# Designing a minibinder against a Halomonas cupin domain-containing protein

How can a small helical protein grip a surface where oily, polar and charged groups lie side by side? That is the problem posed by this cupin domain-containing protein from Halomonas, whose site is made of strands and their neighbouring loops. Covering nonpolar groups is generally favorable, but a polar group that loses its water needs a new partner.

Target sequence: MKNKILGKINRLDELPVYSPPGHSGTTNRRLVLAEEAEDFEMVHGSIAPGGEAEEHCHPDSYQAIYVLSGLAQVRLNGTDDYCCQAGDTINIPKGVKHFVKSVGETNLEMIIVYSPPISRQGA

Starting binder, 83 residues: MEGLDPEDRALYEREETLVTVMKILKKQLERAKGDPRERRKVRRMARRVLDNLLRVQSRIEERGRKSRSPYRSPYFERIFFNN

Folding the sequences together gives this model.
């Protein structure tokens, strides 16, 4: 079937779930696919209290995280710890080590953007 | 944490987490010397977290247990709000 590229609405609870390696208590859903936007992808992430994204980096992609709700302990640059809450952004340039832990009473809910997409890089 | 019922264990784990967050906020406050806007943001977040820590510590005591942290509310109040 030949289709125009069309706008669409996603309903969060209908999107497929995945859990990245090195993440505990994490439920991710892709909001914008690399195939759709080409230059970026966007992910909804949810981390249960006590869950972690173990320290890592993305050598070829910029990552931005917008906190929707909950409370995050964030380590940047391998050394600097921050507490982040709803409305905060975490900007993570290519190659920068980062660690994220859900430290609130409720899930840490986040919007995550990668540019370029990491799914094309074997992630 | 052996021998504790699940609610007591959860309370102690929550206390430890909240104390860790308060310590992070203390370091953020120190790094923000000379930045009054950032210090105000850190203090607002500290108020919320400290209120939660107080509730957890009070709940531990209501259950007949003792807090395991030497970091109590008056210590943090002085750091963020009273000095």
């Amino acid at each position: 079937m030949k289709n125009k590229i069309l706008g669409k609405i996603n309903r969060l609870d209908e999107l497929p779930v995945y859990s990245p390696p090195g993440h505990s208590g994490t439920t991710n859903r892709r909001l914008v696919l690399a195939e759709e936007a080409e230059d970026f992808e966007m992910v909804h992430g949810s981390i249960a209290p006590g869950g972690e994204a173990e320290e890592h980096c993305h050598p070829d992609s910029y990552q931005a995280i917008y906190v929707l709700s909950g409370l995050a302990q964030v380590r940047l640059n391998g050394t600097d710890d921050y507490c982040c809450q709803a409305g905060d952004t975490i900007n993570i340039p290519k190659g920068v080590k980062h660690f994220v832990k859900s430290v609130g009473e409720t899930n840490l809910e986040m919007i995550i953007v990668y540019s370029p997409p990491i799914s094309r890089q074997g992630a | 944490m052996e021998g504790l019922d699940p609610e007591d264990r959860a309370l102690y784990e929550r206390e430890e987490t909240l104390v860790t967050v308060m310590k992070i906020l203390k370091k953020q406050l120190e790094r923000a010397k000379g930045d009054p806007r950032e210090r105000r943001k850190v203090r607002r977040m500290a108020r919320r977290v400290l209120d939660n820590l107080l509730r957890v510590q009070s709940r531990i005591e209501e259950r007949g247990r003792k807090s395991r942290s030497p970091y109590r509310s008056p210590y943090f109040e002085r750091i963020f709000f009273n000095n």

All structures here, and the effect of every edit, come from computer prediction rather than measurement.

1. What happens with R14L/L25R? In the binder's first helix, R14 grazes target E105 and L25 rests against target C83. Predicted affinity decreases sharply, and the variant cannot be placed on the target with confidence. Putting a charge against the largely nonpolar cysteine is a plausible cause, though the loss of R14 may also matter.

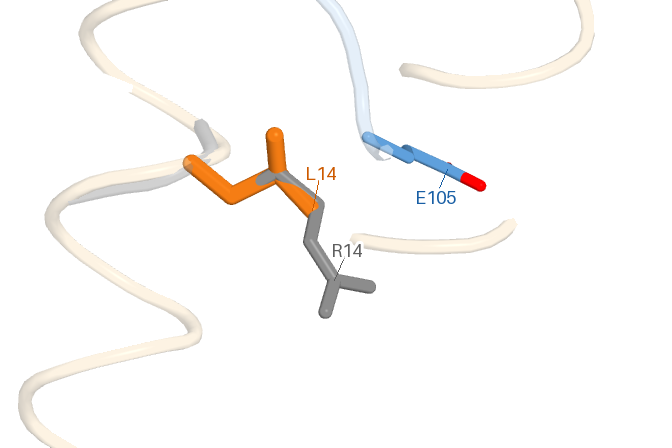
R14L near target E105, with the variant laid onto the earlier design's pose, the old side chain in gray, the new one in orange and the target residue in blue. Here and below, any dashes link polar atoms that lie close in one sampled model; the discussion ignores those that don't recur across predictions.

2. How does L25E/R31K fare? It replaces the same leucine at target C83, along with a first-helix arginine that hydrogen-bonds to the backbone of target D81. The predicted effect is negative, and again no reliable binding arrangement emerges. Position 25 may tolerate neither sign of charge, although each comes with a second edit.

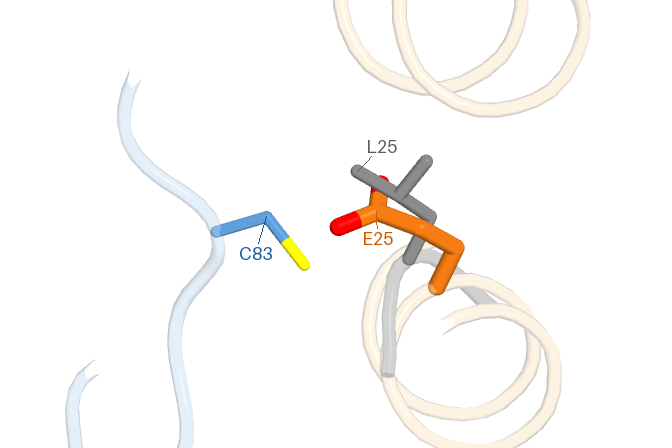
L25E beside target C83.

3. What does I24M/M45R do? Binder I24 lies against target Q73, D81, Y82 and C83, while M45, on the second helix, covers target C83 and Q85. There is a large decrease in predicted affinity. The binder's placement becomes uncertain, perhaps because the site needs isoleucine's branched shape, an uncharged residue at binder position 45, or both.

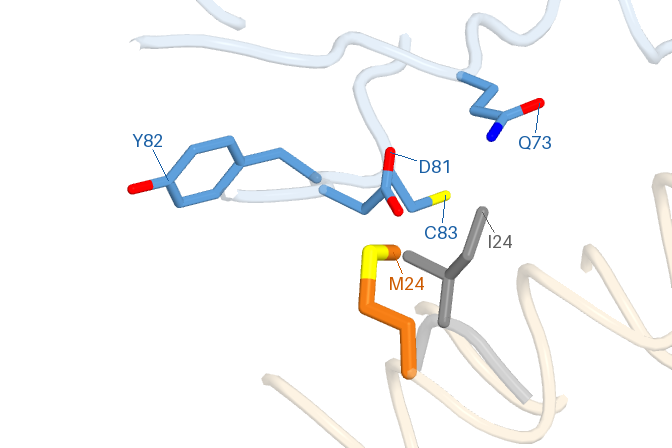
I24M with target Q73, D81, Y82 and C83.

4. What follows from R48E/N52A in the second helix? R48 hydrogen-bonds to target Q85, and N52 just reaches target E105. Predicted affinity increases, and both edits are carried forward. E48 now leans on target L71, and A52 sits against E105. This packing may outweigh the lost hydrogen bond, but neither edit can be credited alone.

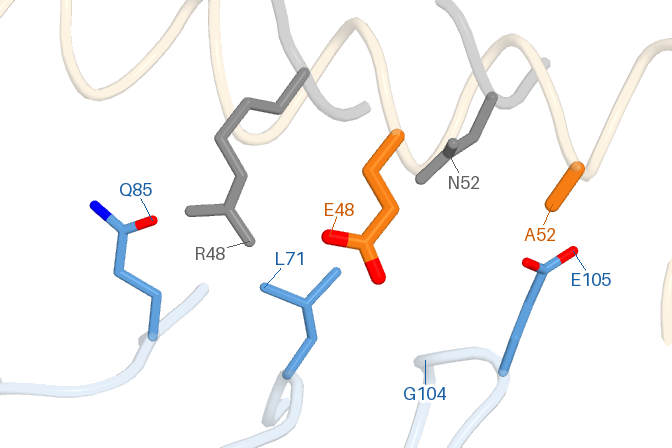
R48E/N52A with target L71, Q85, G104 and E105.

5. Does R44G/R72S make a difference? These arginines, in the binder's second and third helices, have no lasting contact with the target. The predicted effect is positive, making this the best design so far. Neither new residue engages the target, though binder M45 gains a contact with target C84. A small shift of the helix or reduced positive charge could be responsible, but the contacts do not settle it.

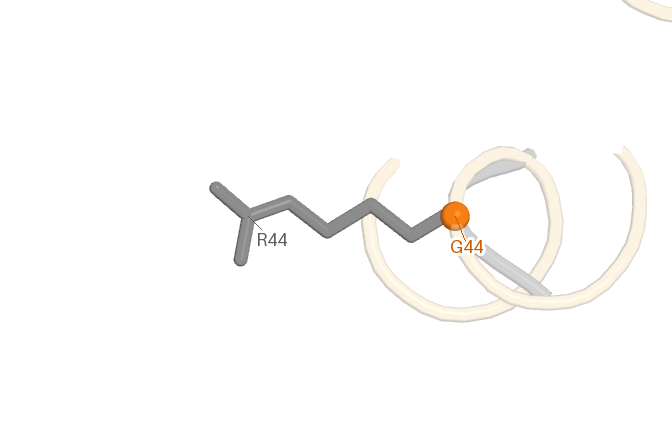
R44G, with no target residue close enough to draw.

6. What comes of shortening two side chains with Q28N/E48A? Q28, in the first helix, touches target Y82 and hydrogen-bonds to the backbone of target C83, while E48 meets target L71. Predicted affinity decreases greatly. N28 only skims the strand, A48 makes no stable contact, and binder V21 loses its packing against C83. Asparagine keeps the amide but is probably too short for the backbone bond, and the lost L71 contact may add to the cost.

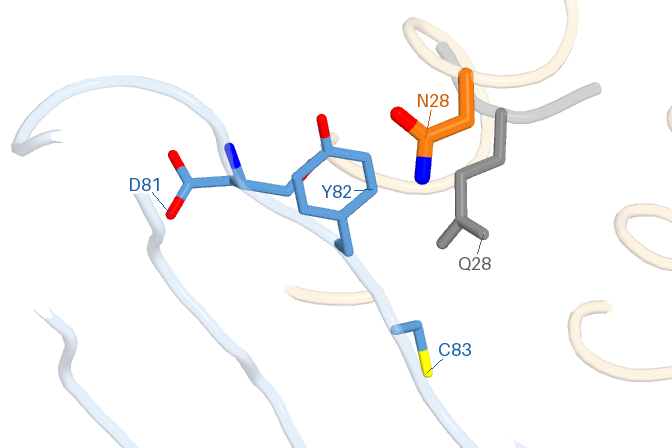
Q28N alongside target D81, Y82 and C83.

7. How does the design respond to R14S/K41I? In the best design so far, R14 hydrogen-bonds to the backbone of target V103 and G104, and second-helix K41 brushes target Q85. The predicted effect is strongly negative. S14 falls short of the target, I41 still only brushes Q85, and binder M45 loses target C84. Losing arginine's long reach to the loop seems the likelier cause.

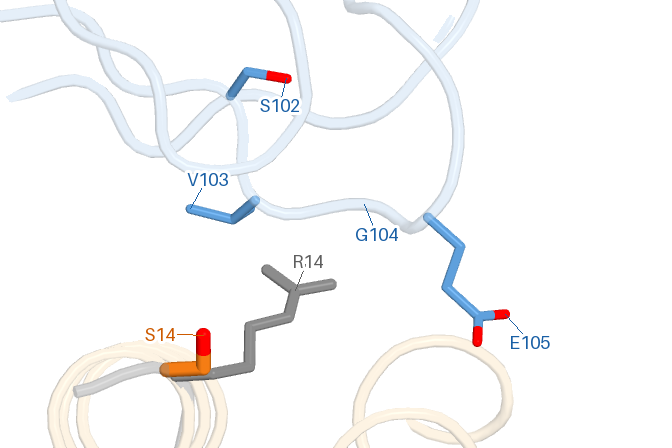
R14S with target S102, V103, G104 and E105.

8. What about R31H on its own? By this point R31 makes only glancing contact with target D81 and Y82. Predicted affinity increases, and H31 is kept. The histidine has no persistent target partner, so although the gain belongs to this edit, the contacts do not explain it.

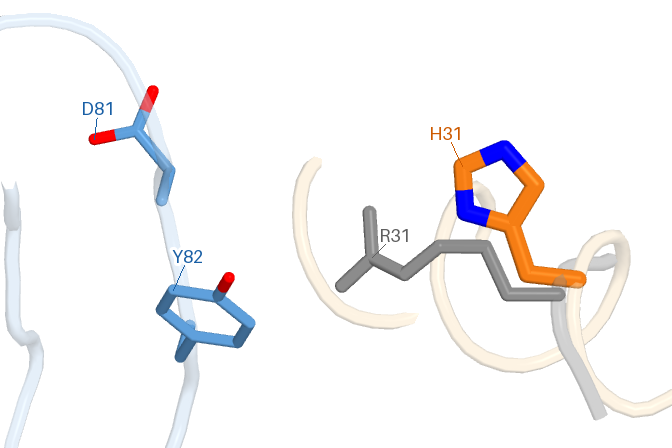
R31H near target D81 and Y82.

9. Where does T17Q/R55H lead? T17, in the first helix, hydrogen-bonds to target K101 and nestles against it and V103. R55, in the second, forms a salt bridge with target E105. The result is a steep decrease in predicted affinity. Q17 retains the packing without the hydrogen bond, and H55 hardly reaches E105. Both losses may count, since glutamine places its polar group farther out and histidine is shorter than arginine and mostly neutral.

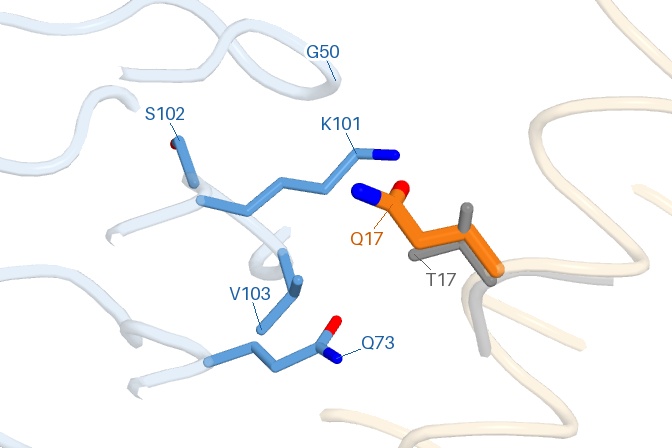
T17Q among target residues including Q73, K101 and V103.

10. What is the effect of I24V/M45S? I24 currently contacts target Q73, D81 and Y82, and M45 spreads over target L71, C83, C84 and Q85. Predicted affinity decreases markedly. V24 touches D81, Y82 and C83 but leaves Q73, while S45 keeps L71 and hydrogen-bonds to Q85 but leaves the cysteines. The new bond apparently cannot make up for the reduced nonpolar cover.

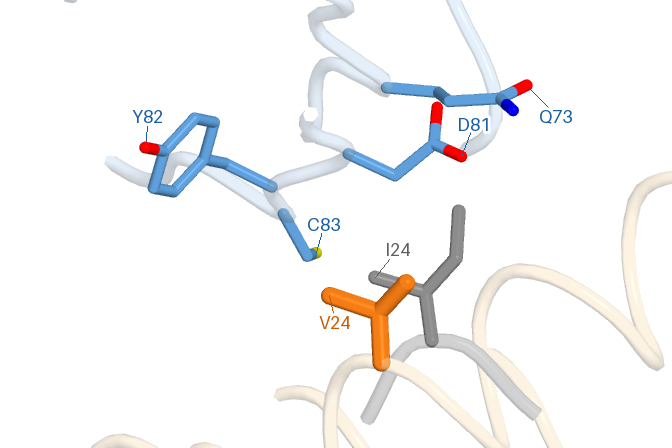
I24V with target Q73, D81, Y82 and C83.

11. How does A52M/Y71E turn out? A52 sits against target E105, whereas Y71, in the binder's third helix, has no regular target contact. The predicted effect is positive, and both edits join the best design so far. M52 extends over target G104 as well as E105, and E71 stays out of the interface. Methionine's wider cover of the loop is a reasonable explanation, though Y71E could contribute indirectly.

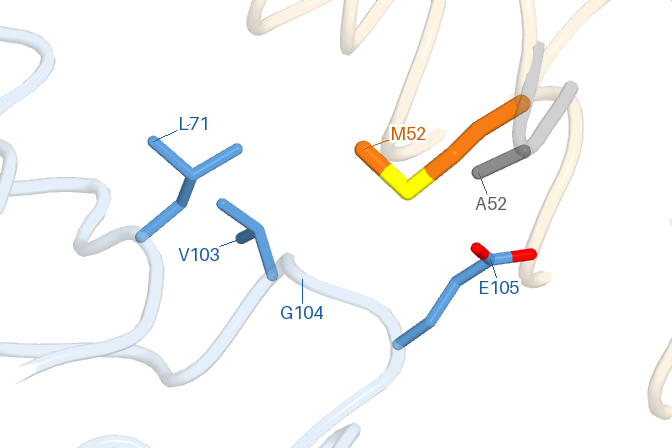
A52M with target L71, V103, G104 and E105.

12. What does V56A/E77S bring? Neither V56 in the second helix nor E77 in the third touches the target consistently. Predicted affinity is essentially unchanged, and the edits are not kept. The replacements also stay clear of the target, suggesting that these positions have some freedom.

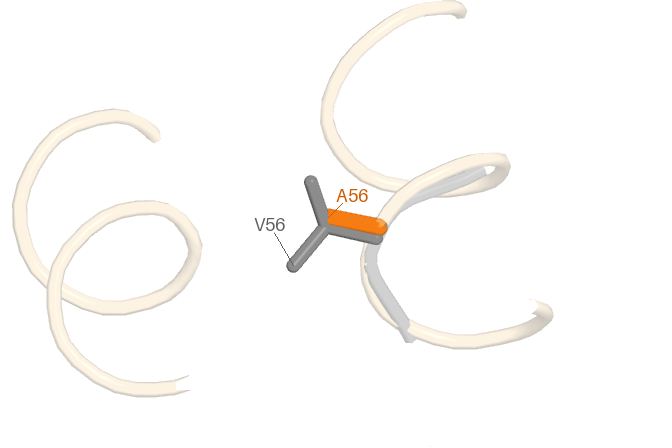
V56A, with no target residue near enough to show.

13. What if the pair is M52D/V56A? M52 covers target G104 and E105, and V56 remains outside the interface. Predicted affinity decreases. D52 still lies against E105, which brings negative charges close together. Their repulsion is the likely cause, especially as V56A was part of a neutral pair in the previous trial.

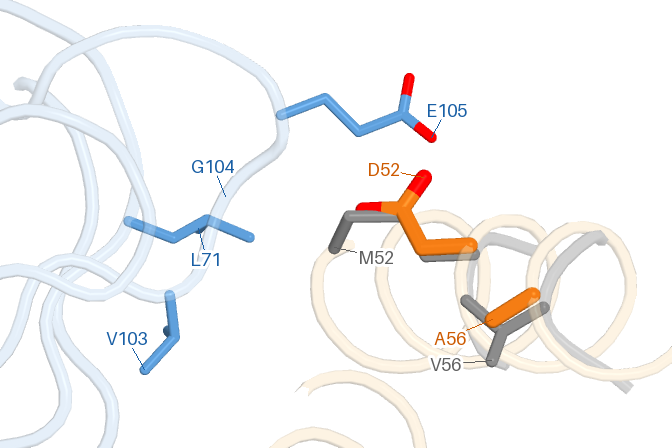
M52D/V56A with target L71, V103, G104 and E105.

14. How does E48G/R55T compare with the best design so far? E48 now only grazes target L71, while R55 pairs with target E105. The predicted effect is negative. Neither replacement holds a target contact. The missing salt bridge is a probable reason, and glycine may also loosen the helix.

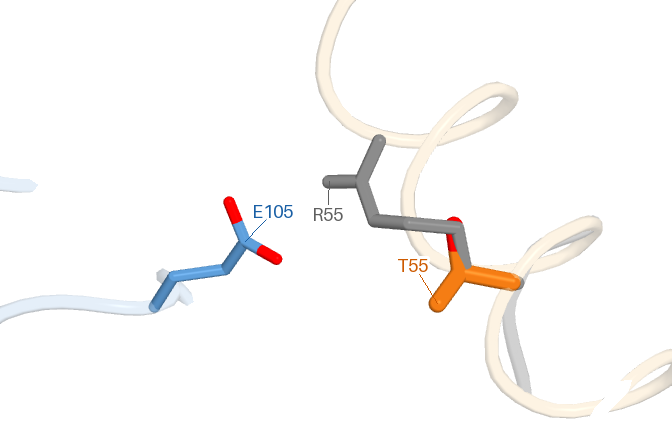
R55T near target E105.

15. What results from Q28Y/R55I? Q28 supplies the hydrogen bond to the backbone of target C83, and R55 the salt bridge to target E105. Predicted affinity decreases by a wide margin. Y28 keeps the backbone bond and presses against C83, but I55 has no partner. Binder I24 also loses target Q73, and binder M45 loses C83, so the bulky ring may be disturbing nearby packing in addition to the loss of the charge pair.

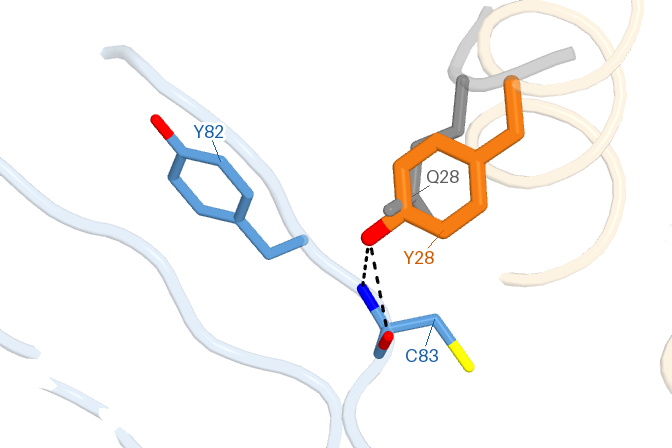
Q28Y beside target Y82 and C83.

16. What does K41H/R55H change? K41 lightly touches target Q85 and D88, and R55 is paired with target E105. The predicted effect is large and negative. H41 settles against Q85, while H55 scarcely meets E105. Every variant that replaces R55 fares worse, which points to the salt bridge, although none changes that residue alone.

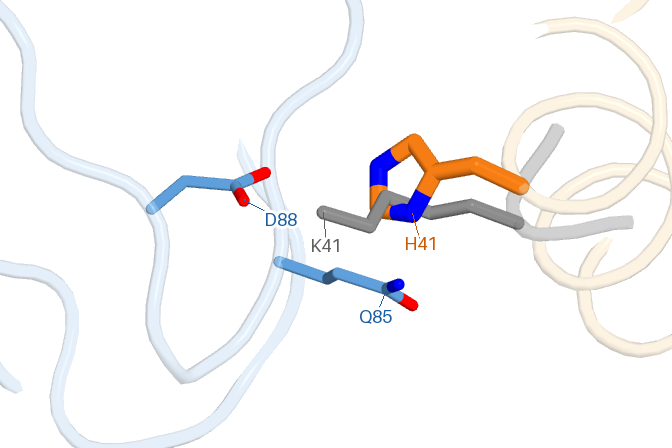
K41H with target Q85 and D88.

The best design overall comes from trial 11 and carries R31H/R44G/R48E/N52M/Y71E/R72S relative to the start. Its predicted affinity is much higher than the starting binder's, and its interface is modelled with confidence.

Final sequence: MEGLDPEDRALYEREETLVTVMKILKKQLEHAKGDPRERRKVRGMAREVLDMLLRVQSRIEERGRKSRSPESSPYFERIFFNN

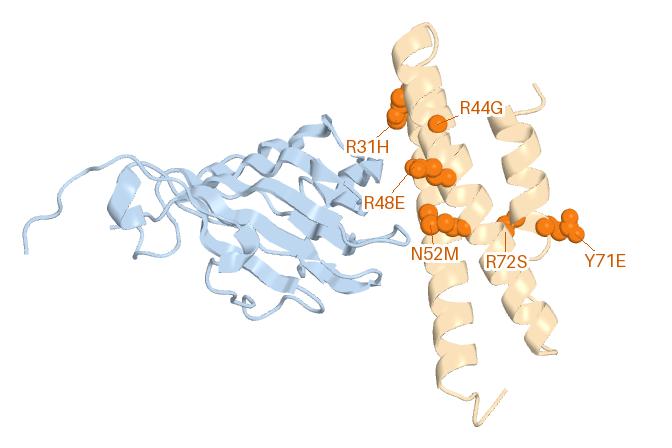
The whole final complex, with the target in pale blue, the binder in pale orange and the side chains that differ from the start as orange spheres.

So what does this target want from a binder? The predictions favor a nonpolar centre: binder V21 and L25 against target C83, with V21 also on V103, an isoleucine at 24 against target Q73, D81 and Y82, and a long, uncharged M45 across target C83 and Q85. They also favor a methionine at binder position 52, over target G104 and E105.

Around that centre, they favor polar side chains of suitable reach. Binder R14 bonds to the target backbone at V103 and G104, T17 to target K101, and Q28 to the backbone of target C83, while R55 supplies a positive charge for target E105.

The predictions argue against charges at binder positions 25 and 45, an acid at 52, shorter side chains at 14, 24, 28, 45 and 55, and a longer one at 17. Because nearly all edits come in pairs, these preferences for individual positions remain inferences.